The starting design is a nanobody that the modelling cannot place with any confidence on its target, an RNA methyltransferase from Bacteroidota (possibly a single domain of it).

Target sequence: MAYDHLLASRIGNLLTLKNVDFTEKDMMGGRIFQVDGKMLCGIHLDKRYGDHLLMARVGEVAYPQALAMDVCLPMDFTGRPMKGYVFVTPAGFVDDDSLGYWLDQCLVFNPLAKASKK

Starting nanobody: QVQLAETGGGLVQPGGARTLSCAASESISSIAIMGWYRQAPGKPRELVAEITSSGSTTYGDSLKGRFTISRDNAANTVNLQMNNLAPEDTALYYCNAETADDDDMYDYWGQGTQVTVSS

The two are predicted to dock like this:
Amino acid sequence: MAYDHLLASRIGNLLTLKNVDFTEKDMMGGRIFQVDGKMLCGIHLDKRYGDHLLMARVGEVAYPQALAMDVCLPMDFTGRPMKGYVFVTPAGFVDDDSLGYWLDQCLVFNPLAKASKK
Amino acid sequence: QVQLAETGGGLVQPGGARTLSCAASESISSIAIMGWYRQAPGKPRELVAEITSSGSTTYGDSLKGRFTISRDNAANTVNLQMNNLAPEDTALYYCNAETADDDDMYDYWGQGTQVTVSS
């Protein structure tokens, strides 16, 4: 799959350090991380941006504030902006402290997320 | 909830051409990404081509120029045109659909269709 394996390892390592049980799979042109069977975050190689973006599920309450940050873009590769999701550009996860910040935002929302339709 | 059915596989001579089609049980205009993957015996599954709902395409590194993916909204299919086929293209070809709603992201796979290029 065409995604940054080092970034995927960084995410997995940080989640492990946070004592989070997660699963991963290749999806959406990258890699998706799930907690409790729900999307937490992911990596997307975005052709329009020209680099790997972090997909962060922050929820609708946090969404307007997150989207206003300079390092965030609308997550709209599906053809419409997905409310509650943002892309984070590489400047927003350059080190483990900044990547950890976004993982924490996603982990705060995750228990409130609706279960997957199946 | 999305069911995918591949057609168009079979035996083909080297240098030949073949079109694979993937029919979806839901409108392809509502499916974020559809694509084709392949798996040869003993090898990992690899991307062949994918196309977004907006029409943007991505191809596997070694397949550029010989394969073309397209959406046919009237037929509700995603098609893979394969040209100048070689024995190394022999594989089971899978259709994939990736969808999203406000709650989650989902992937769906077909059962696959075999393409065999005689050596």

All structures and outcomes here are computed predictions, not experimental measurements. Each variant changes the nanobody and is compared with the parent sequence, the best design up to that point. Residues are numbered sequentially along each chain, not by an antibody scheme.

What happens when the binding loop CDR3 changes alanine 100 to asparagine and methionine 105 to phenylalanine?

Prediction: Binding is essentially unchanged, and the parent stays. With an added amide and an aromatic ring, the nanobody still has no dependable placement.

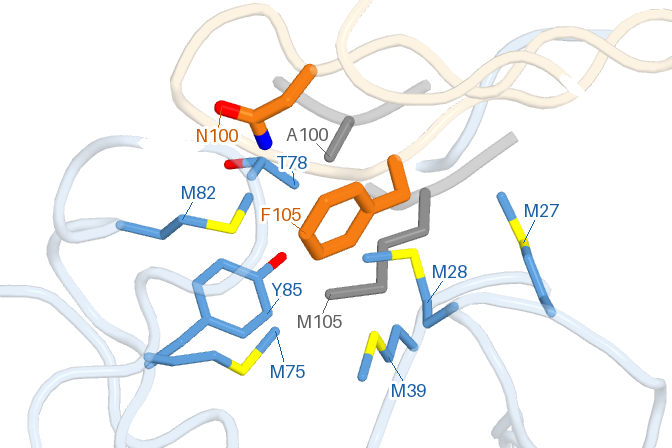
Alanine 100 to asparagine and methionine 105 to phenylalanine, with old side chains gray, new ones orange and target residues, including Met27, Met28 and Met82, blue. Dashes in these pictures mark polar contacts in a single prediction; some don't hold up in repeat predictions, and the text doesn't count them.

How does alanine 100 to aspartate fare with aspartate 102 to leucine?

Prediction: The pair is expected to diminish binding. It shifts a negative charge along CDR3 and adds a hydrophobic side chain, but neither model is certain enough to show why this hurts.

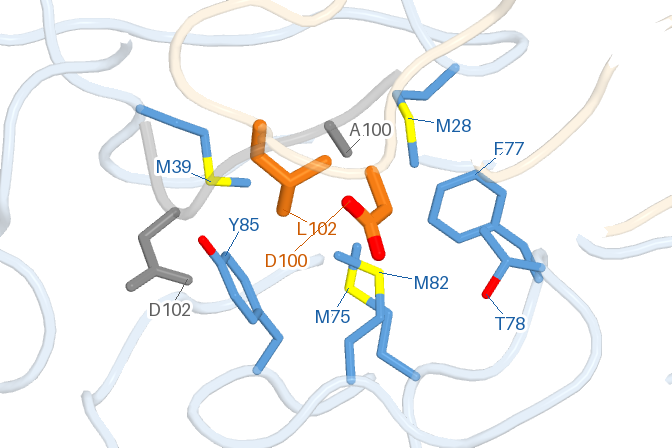
Alanine 100 to aspartate and aspartate 102 to leucine near target Met28, Phe77 and Tyr85, with the old binder overlaid on the new pose.

What about aspartate 101 to threonine with aspartate 107 to asparagine?

Prediction: Binding is reduced. Both CDR3 acids become neutral, so negative charge may be useful here, although no reliable contacts support that inference.

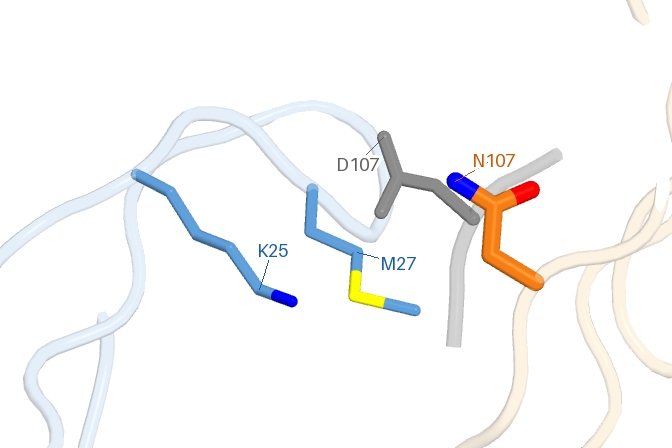
Aspartate 107 to asparagine beside target Lys25 and Met27.

What follows from glutamate 50 to tyrosine in CDR2 and aspartate 107 to tyrosine in CDR3?

Prediction: The model gives a loss. Aromatic rings replace acids, and the binding geometry remains unresolved, leaving the cause open.

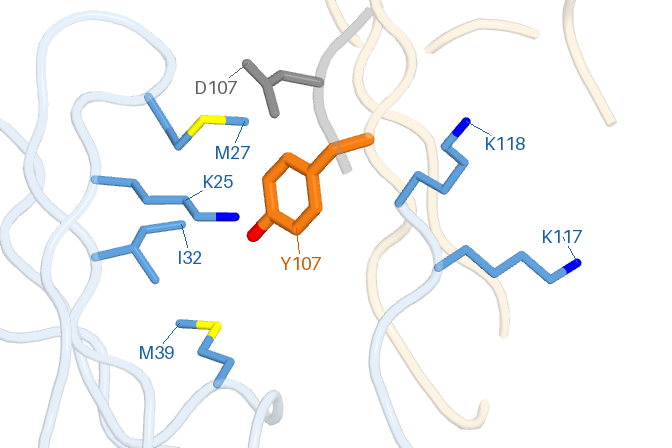
Aspartate 107 to tyrosine with target Lys25, Met27, Lys117 and Lys118.

How does CDR3 respond to aspartate 102 to proline and aspartate 104 to glycine?

Prediction: These changes diminish modelled binding. Proline restricts the backbone, glycine loosens it, and both remove charge. Without a trustworthy complex, the effects cannot be separated.

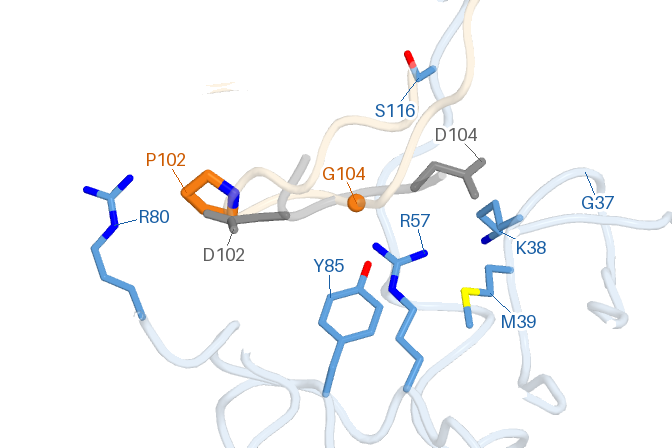
Aspartate 102 to proline and aspartate 104 to glycine near target Arg57, Tyr85 and Ser116.

What does threonine 99 to proline do on its own?

Prediction: It brings a loss. Proline removes a backbone hydrogen-bond donor and may distort CDR3, but the placement is uncertain both before and after.

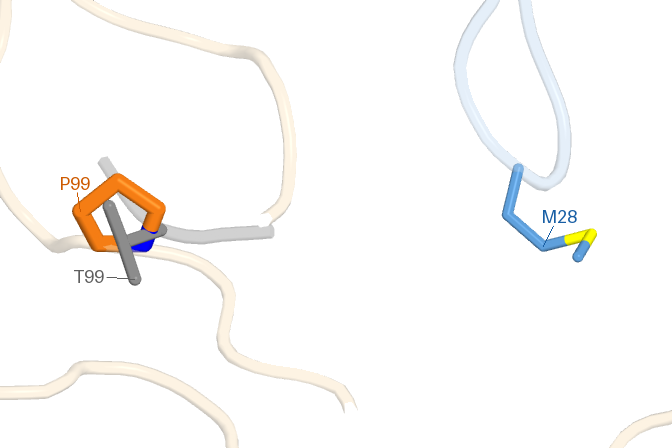
Threonine 99 to proline beside target Met28.

What comes of isoleucine 33 to leucine in CDR1 and threonine 58 to valine in CDR2?

Prediction: Binding is reduced, so the starting design remains the parent. One change moves a side-chain branch and the other swaps a hydroxyl for a methyl. No dependable contacts explain the result.

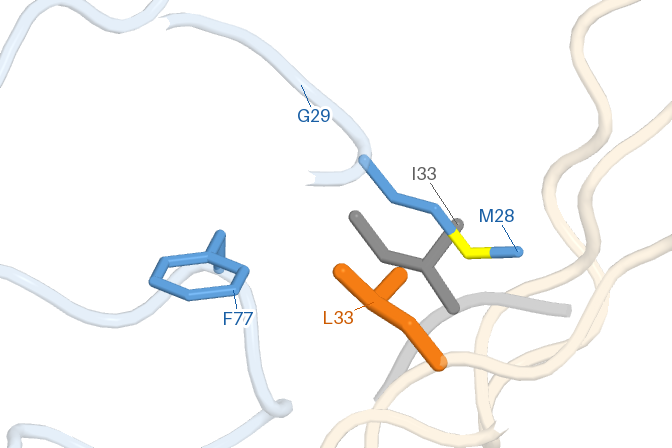
Isoleucine 33 to leucine with target Met28, Gly29 and Phe77.

What if CDR3 changes aspartate 102 to glutamate and methionine 105 to leucine?

Prediction: Binding is improved, and both changes are carried forward. The nanobody now takes a defined position, with Leu105 nestled among target Met27, Met28, Met39, Met75 and Met82. Glu102 only grazes target Lys83 and Tyr85. Leucine is branched and less flexible than methionine, so it plausibly makes a firmer anchor in this pliable, hydrophobic patch, though the variant does not isolate its contribution.

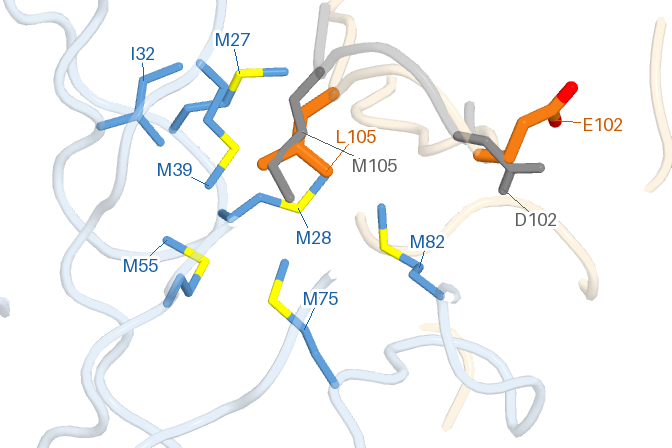
Aspartate 102 to glutamate and methionine 105 to leucine, with target Met27, Met28, Met39, Met75 and Met82.

What is the effect of isoleucine 33 to tyrosine?

Prediction: This change boosts modelled binding and joins the parent sequence. Isoleucine rests against target Met28; tyrosine keeps that contact and also reaches target Gly29 and His44. The larger CDR1 side chain probably helps by covering more surface beside the methionine patch. Elsewhere, binder Asp107 gains a salt bridge to target Lys118.

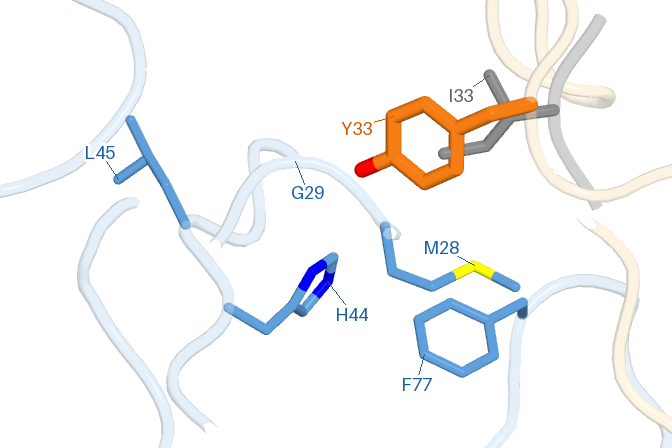
Isoleucine 33 to tyrosine near target Met28, Gly29 and His44.

How does serine 56 to arginine in CDR2 fare?

Prediction: The result is a large loss. Serine lightly touches target Lys47, while arginine brushes both Lys47 and Arg48, so repulsion between positive charges is a likely cause. Binder Tyr33 gains packing against target Phe77, but binder Asp103 loses its backbone hydrogen bond to target Tyr85.

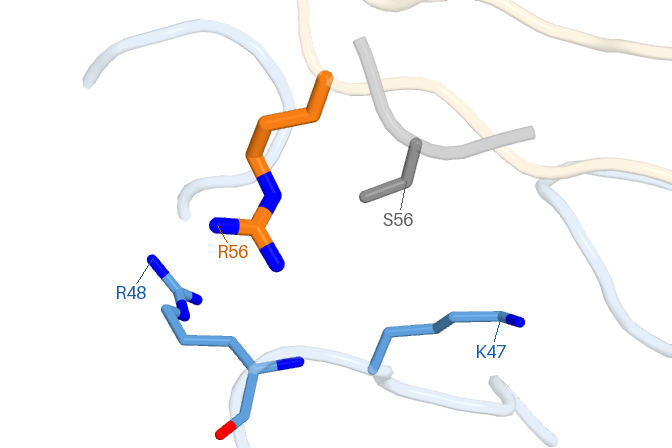
Serine 56 to arginine beside target Lys47 and Arg48.

What happens with glutamate 98 to isoleucine and tyrosine 106 to aspartate, both in CDR3?

Prediction: Binding is sharply reduced. Ile98 still lies against target Met27 and Met28 but cannot make glutamate's hydrogen bond to the Met28 backbone. Asp106 touches and hydrogen-bonds to target Ser116, giving up tyrosine's packing along Lys117 and Lys118 and its bond to the Lys117 backbone. CDR1 contacts also rearrange, and binder Tyr37 gains a hydrogen bond to target Gly29. The new interactions apparently fail to compensate, and either change could be responsible.

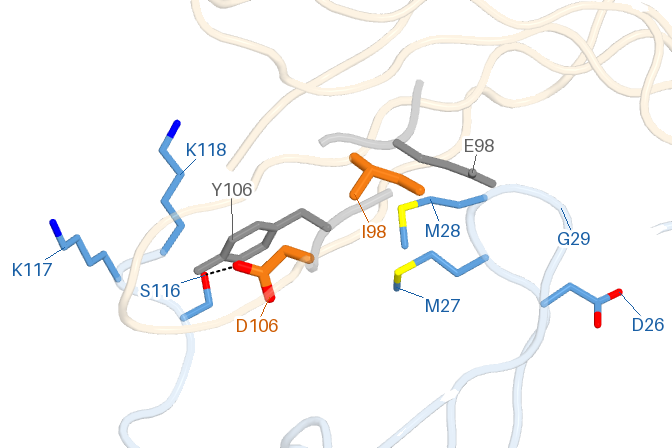
Glutamate 98 to isoleucine and tyrosine 106 to aspartate with target Met27, Met28, Ser116 and Lys117.

What about isoleucine 31 to histidine in CDR1, together with aspartate 107 to tyrosine?

Prediction: The loss is large, and the nanobody no longer has a clear position. In the parent, Ile31 only skims target Thr78. Asp107 forms salt bridges with target Lys25 and Lys118, rests against Met27 and hydrogen-bonds through its backbone to Lys118. Tyrosine cannot form salt bridges, making it the likelier cause, although histidine may contribute.

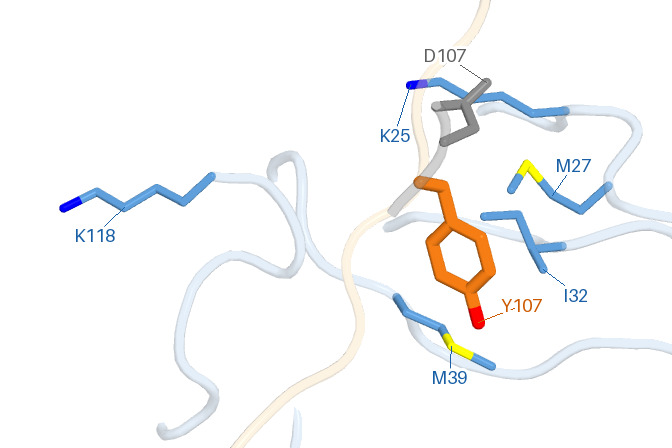
Aspartate 107 to tyrosine near target Lys25, Met27 and Lys118.

What follows from serine 53 to tyrosine in CDR2 and aspartate 104 to arginine in CDR3?

Prediction: The pair greatly diminishes modelled binding and leaves the placement uncertain. Ser53 makes only glancing contact with target Phe77 and Thr78, as Asp104 does with a stretch of target surface including Lys38, Arg57 and Ser116. Bulkier residues may not fit, and arginine may be repelled by those basic neighbours.

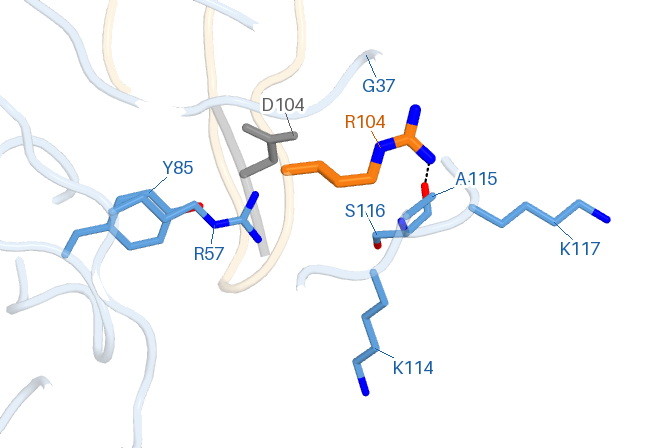
Aspartate 104 to arginine with target Arg57, Tyr85, Lys114 and Lys117.

How do serine 56 to threonine and leucine 105 to methionine compare with the parent?

Prediction: Binding is much reduced. Thr56 grazes target Lys47 just as serine does. Met105 keeps target Met28 and Met39 but trades Met27, Met75 and Met82 for Ile32 and Phe77. Backbone hydrogen bonds shift too, with binder Glu102 gaining them while Asp103 and Asp107 lose theirs to target Tyr85 and Lys118, respectively. This suggests, without proving, that leucine seats CDR3 better.

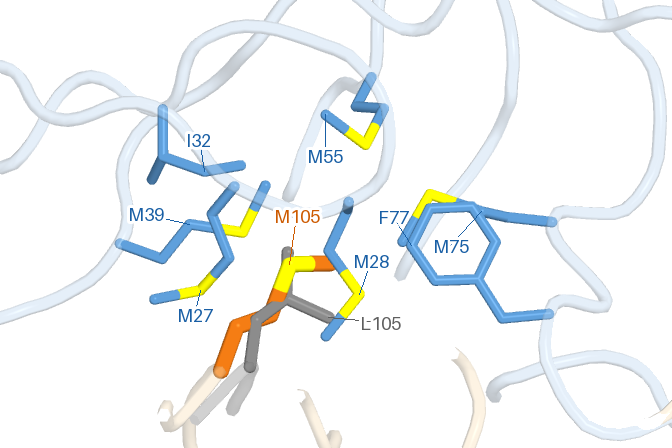
Leucine 105 to methionine among target Met28, Ile32, Met39 and Phe77.

What does aspartate 107 to glycine do alone?

Prediction: It causes a large loss, and the binding geometry becomes unreliable. Glycine has no side chain to pair with target Lys25 and Lys118 or to lean on Met27. This single change shows that the position matters in the model, probably through charge, though added flexibility could also count.

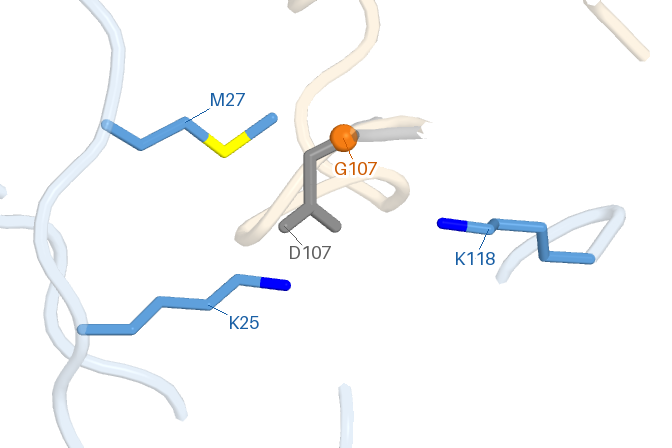
Aspartate 107 to glycine, overlaid on the parent's pose, with target Lys25, Met27 and Lys118.

What comes of glutamate 50 to glutamine with leucine 105 to proline?

Prediction: Binding is strongly reduced, with no settled arrangement of the complex. Glu50 only brushes target Gly29, whereas Leu105 occupies the methionine patch. Proline's short ring and constrained backbone probably disrupt that anchor, but the lost charge at position 50 cannot be ruled out.

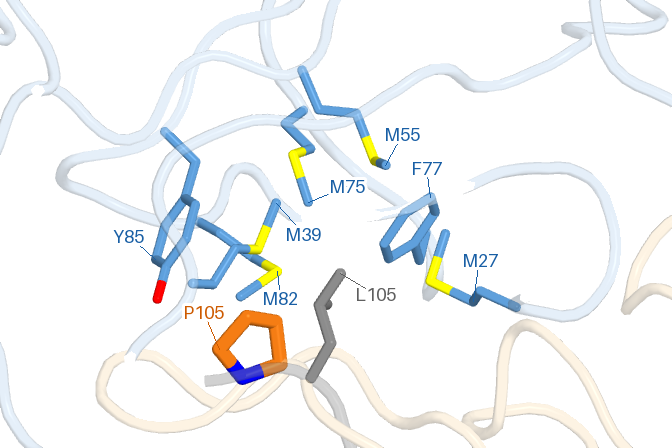
Leucine 105 to proline near target Met27, Met39, Met75 and Met82.

What is the effect of serine 30 to arginine in CDR1 with aspartate 107 to glutamate?

Prediction: The model gives a gain, and both changes enter the parent sequence. Arg30, like serine, only skims target Thr78. Glu107 keeps the salt bridge to target Lys25 but gives up Lys118 and Met27. Binder Asp104 gains a hydrogen bond to target Ser116, and Leu105 now reaches target Phe77. Meanwhile, binder Ala100 leaves target Met82, and Asp103 and Tyr106 lose hydrogen bonds to target Arg57 and Lys117, respectively. The longer acid may let CDR3 settle differently, but these mixed contacts do not clearly explain the gain.

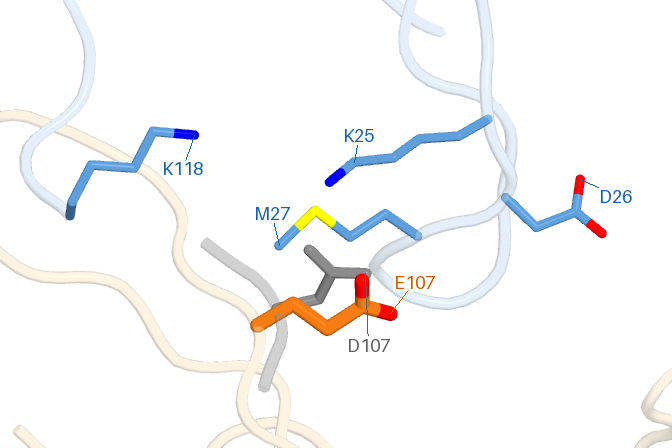
Aspartate 107 to glutamate with target Lys25, Asp26, Met27 and Lys118.

How does isoleucine 31 to valine fare?

Prediction: Binding is greatly reduced, and the parent is kept. The shorter side chain loses a faint contact with target Thr78, which seems too little to explain the outcome. The effect may be indirect: binder Leu105 loses target Met75 and Phe77, and Ser56 loses target Lys47, although Ala100, Asp103 and Tyr106 gain contacts. Ile31 may help hold the binding loops in shape.

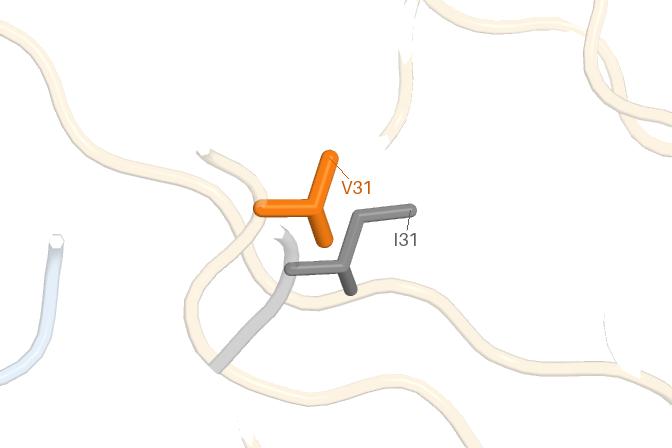
Isoleucine 31 to valine, with no target residue near enough to be drawn.

The best design overall combines serine 30 to arginine, isoleucine 33 to tyrosine, aspartate 102 to glutamate, methionine 105 to leucine and aspartate 107 to glutamate. Its predicted binding is greatly improved over the start, and its interface is modelled with moderate confidence.

Final nanobody: QVQLAETGGGLVQPGGARTLSCAASESISRIAYMGWYRQAPGKPRELVAEITSSGSTTYGDSLKGRFTISRDNAANTVNLQMNNLAPEDTALYYCNAETADEDDLYEYWGQGTQVTVSS

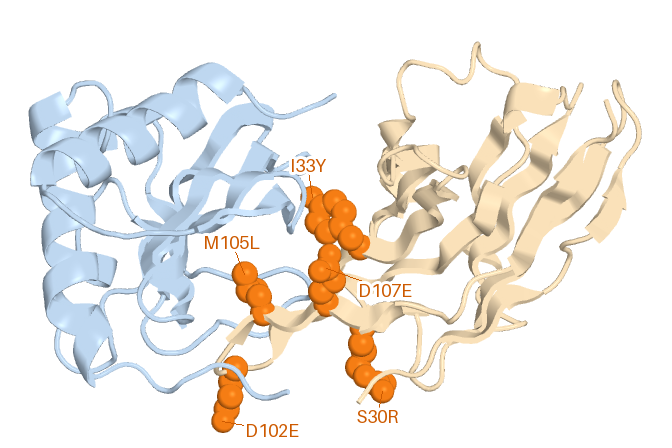
The whole final complex, with the target pale blue, the binder pale orange and side chains that differ from the start as orange spheres.

For this target, the predictions favor a hydrophobic anchor bordered by acids. Leucine at binder position 105 fits the target's methionine cluster and Phe77. Beside it, binder Ala32 and the aromatic Tyr33 cover target Met28, while Glu98 hydrogen-bonds to that residue's backbone. Binder Asp101, Asp103 and Glu107 pair with target Lys117, Lys114 and Lys25, respectively. Asp104 bonds to target Ser116, and Tyr106 lies along target Lys117. In CDR2, the small, polar Ser56, Thr57 and Thr58 meet target Lys47.

The predictions also favor keeping isoleucine at 31, despite its slight contact, and an acid at 107. They argue against arginine at 56, next to the target's positive charges. On the less direct evidence of paired changes, they discourage stripping acids from CDR3 or replacing Leu105 with methionine or proline, and every variant that puts proline into CDR3 gives a predicted loss.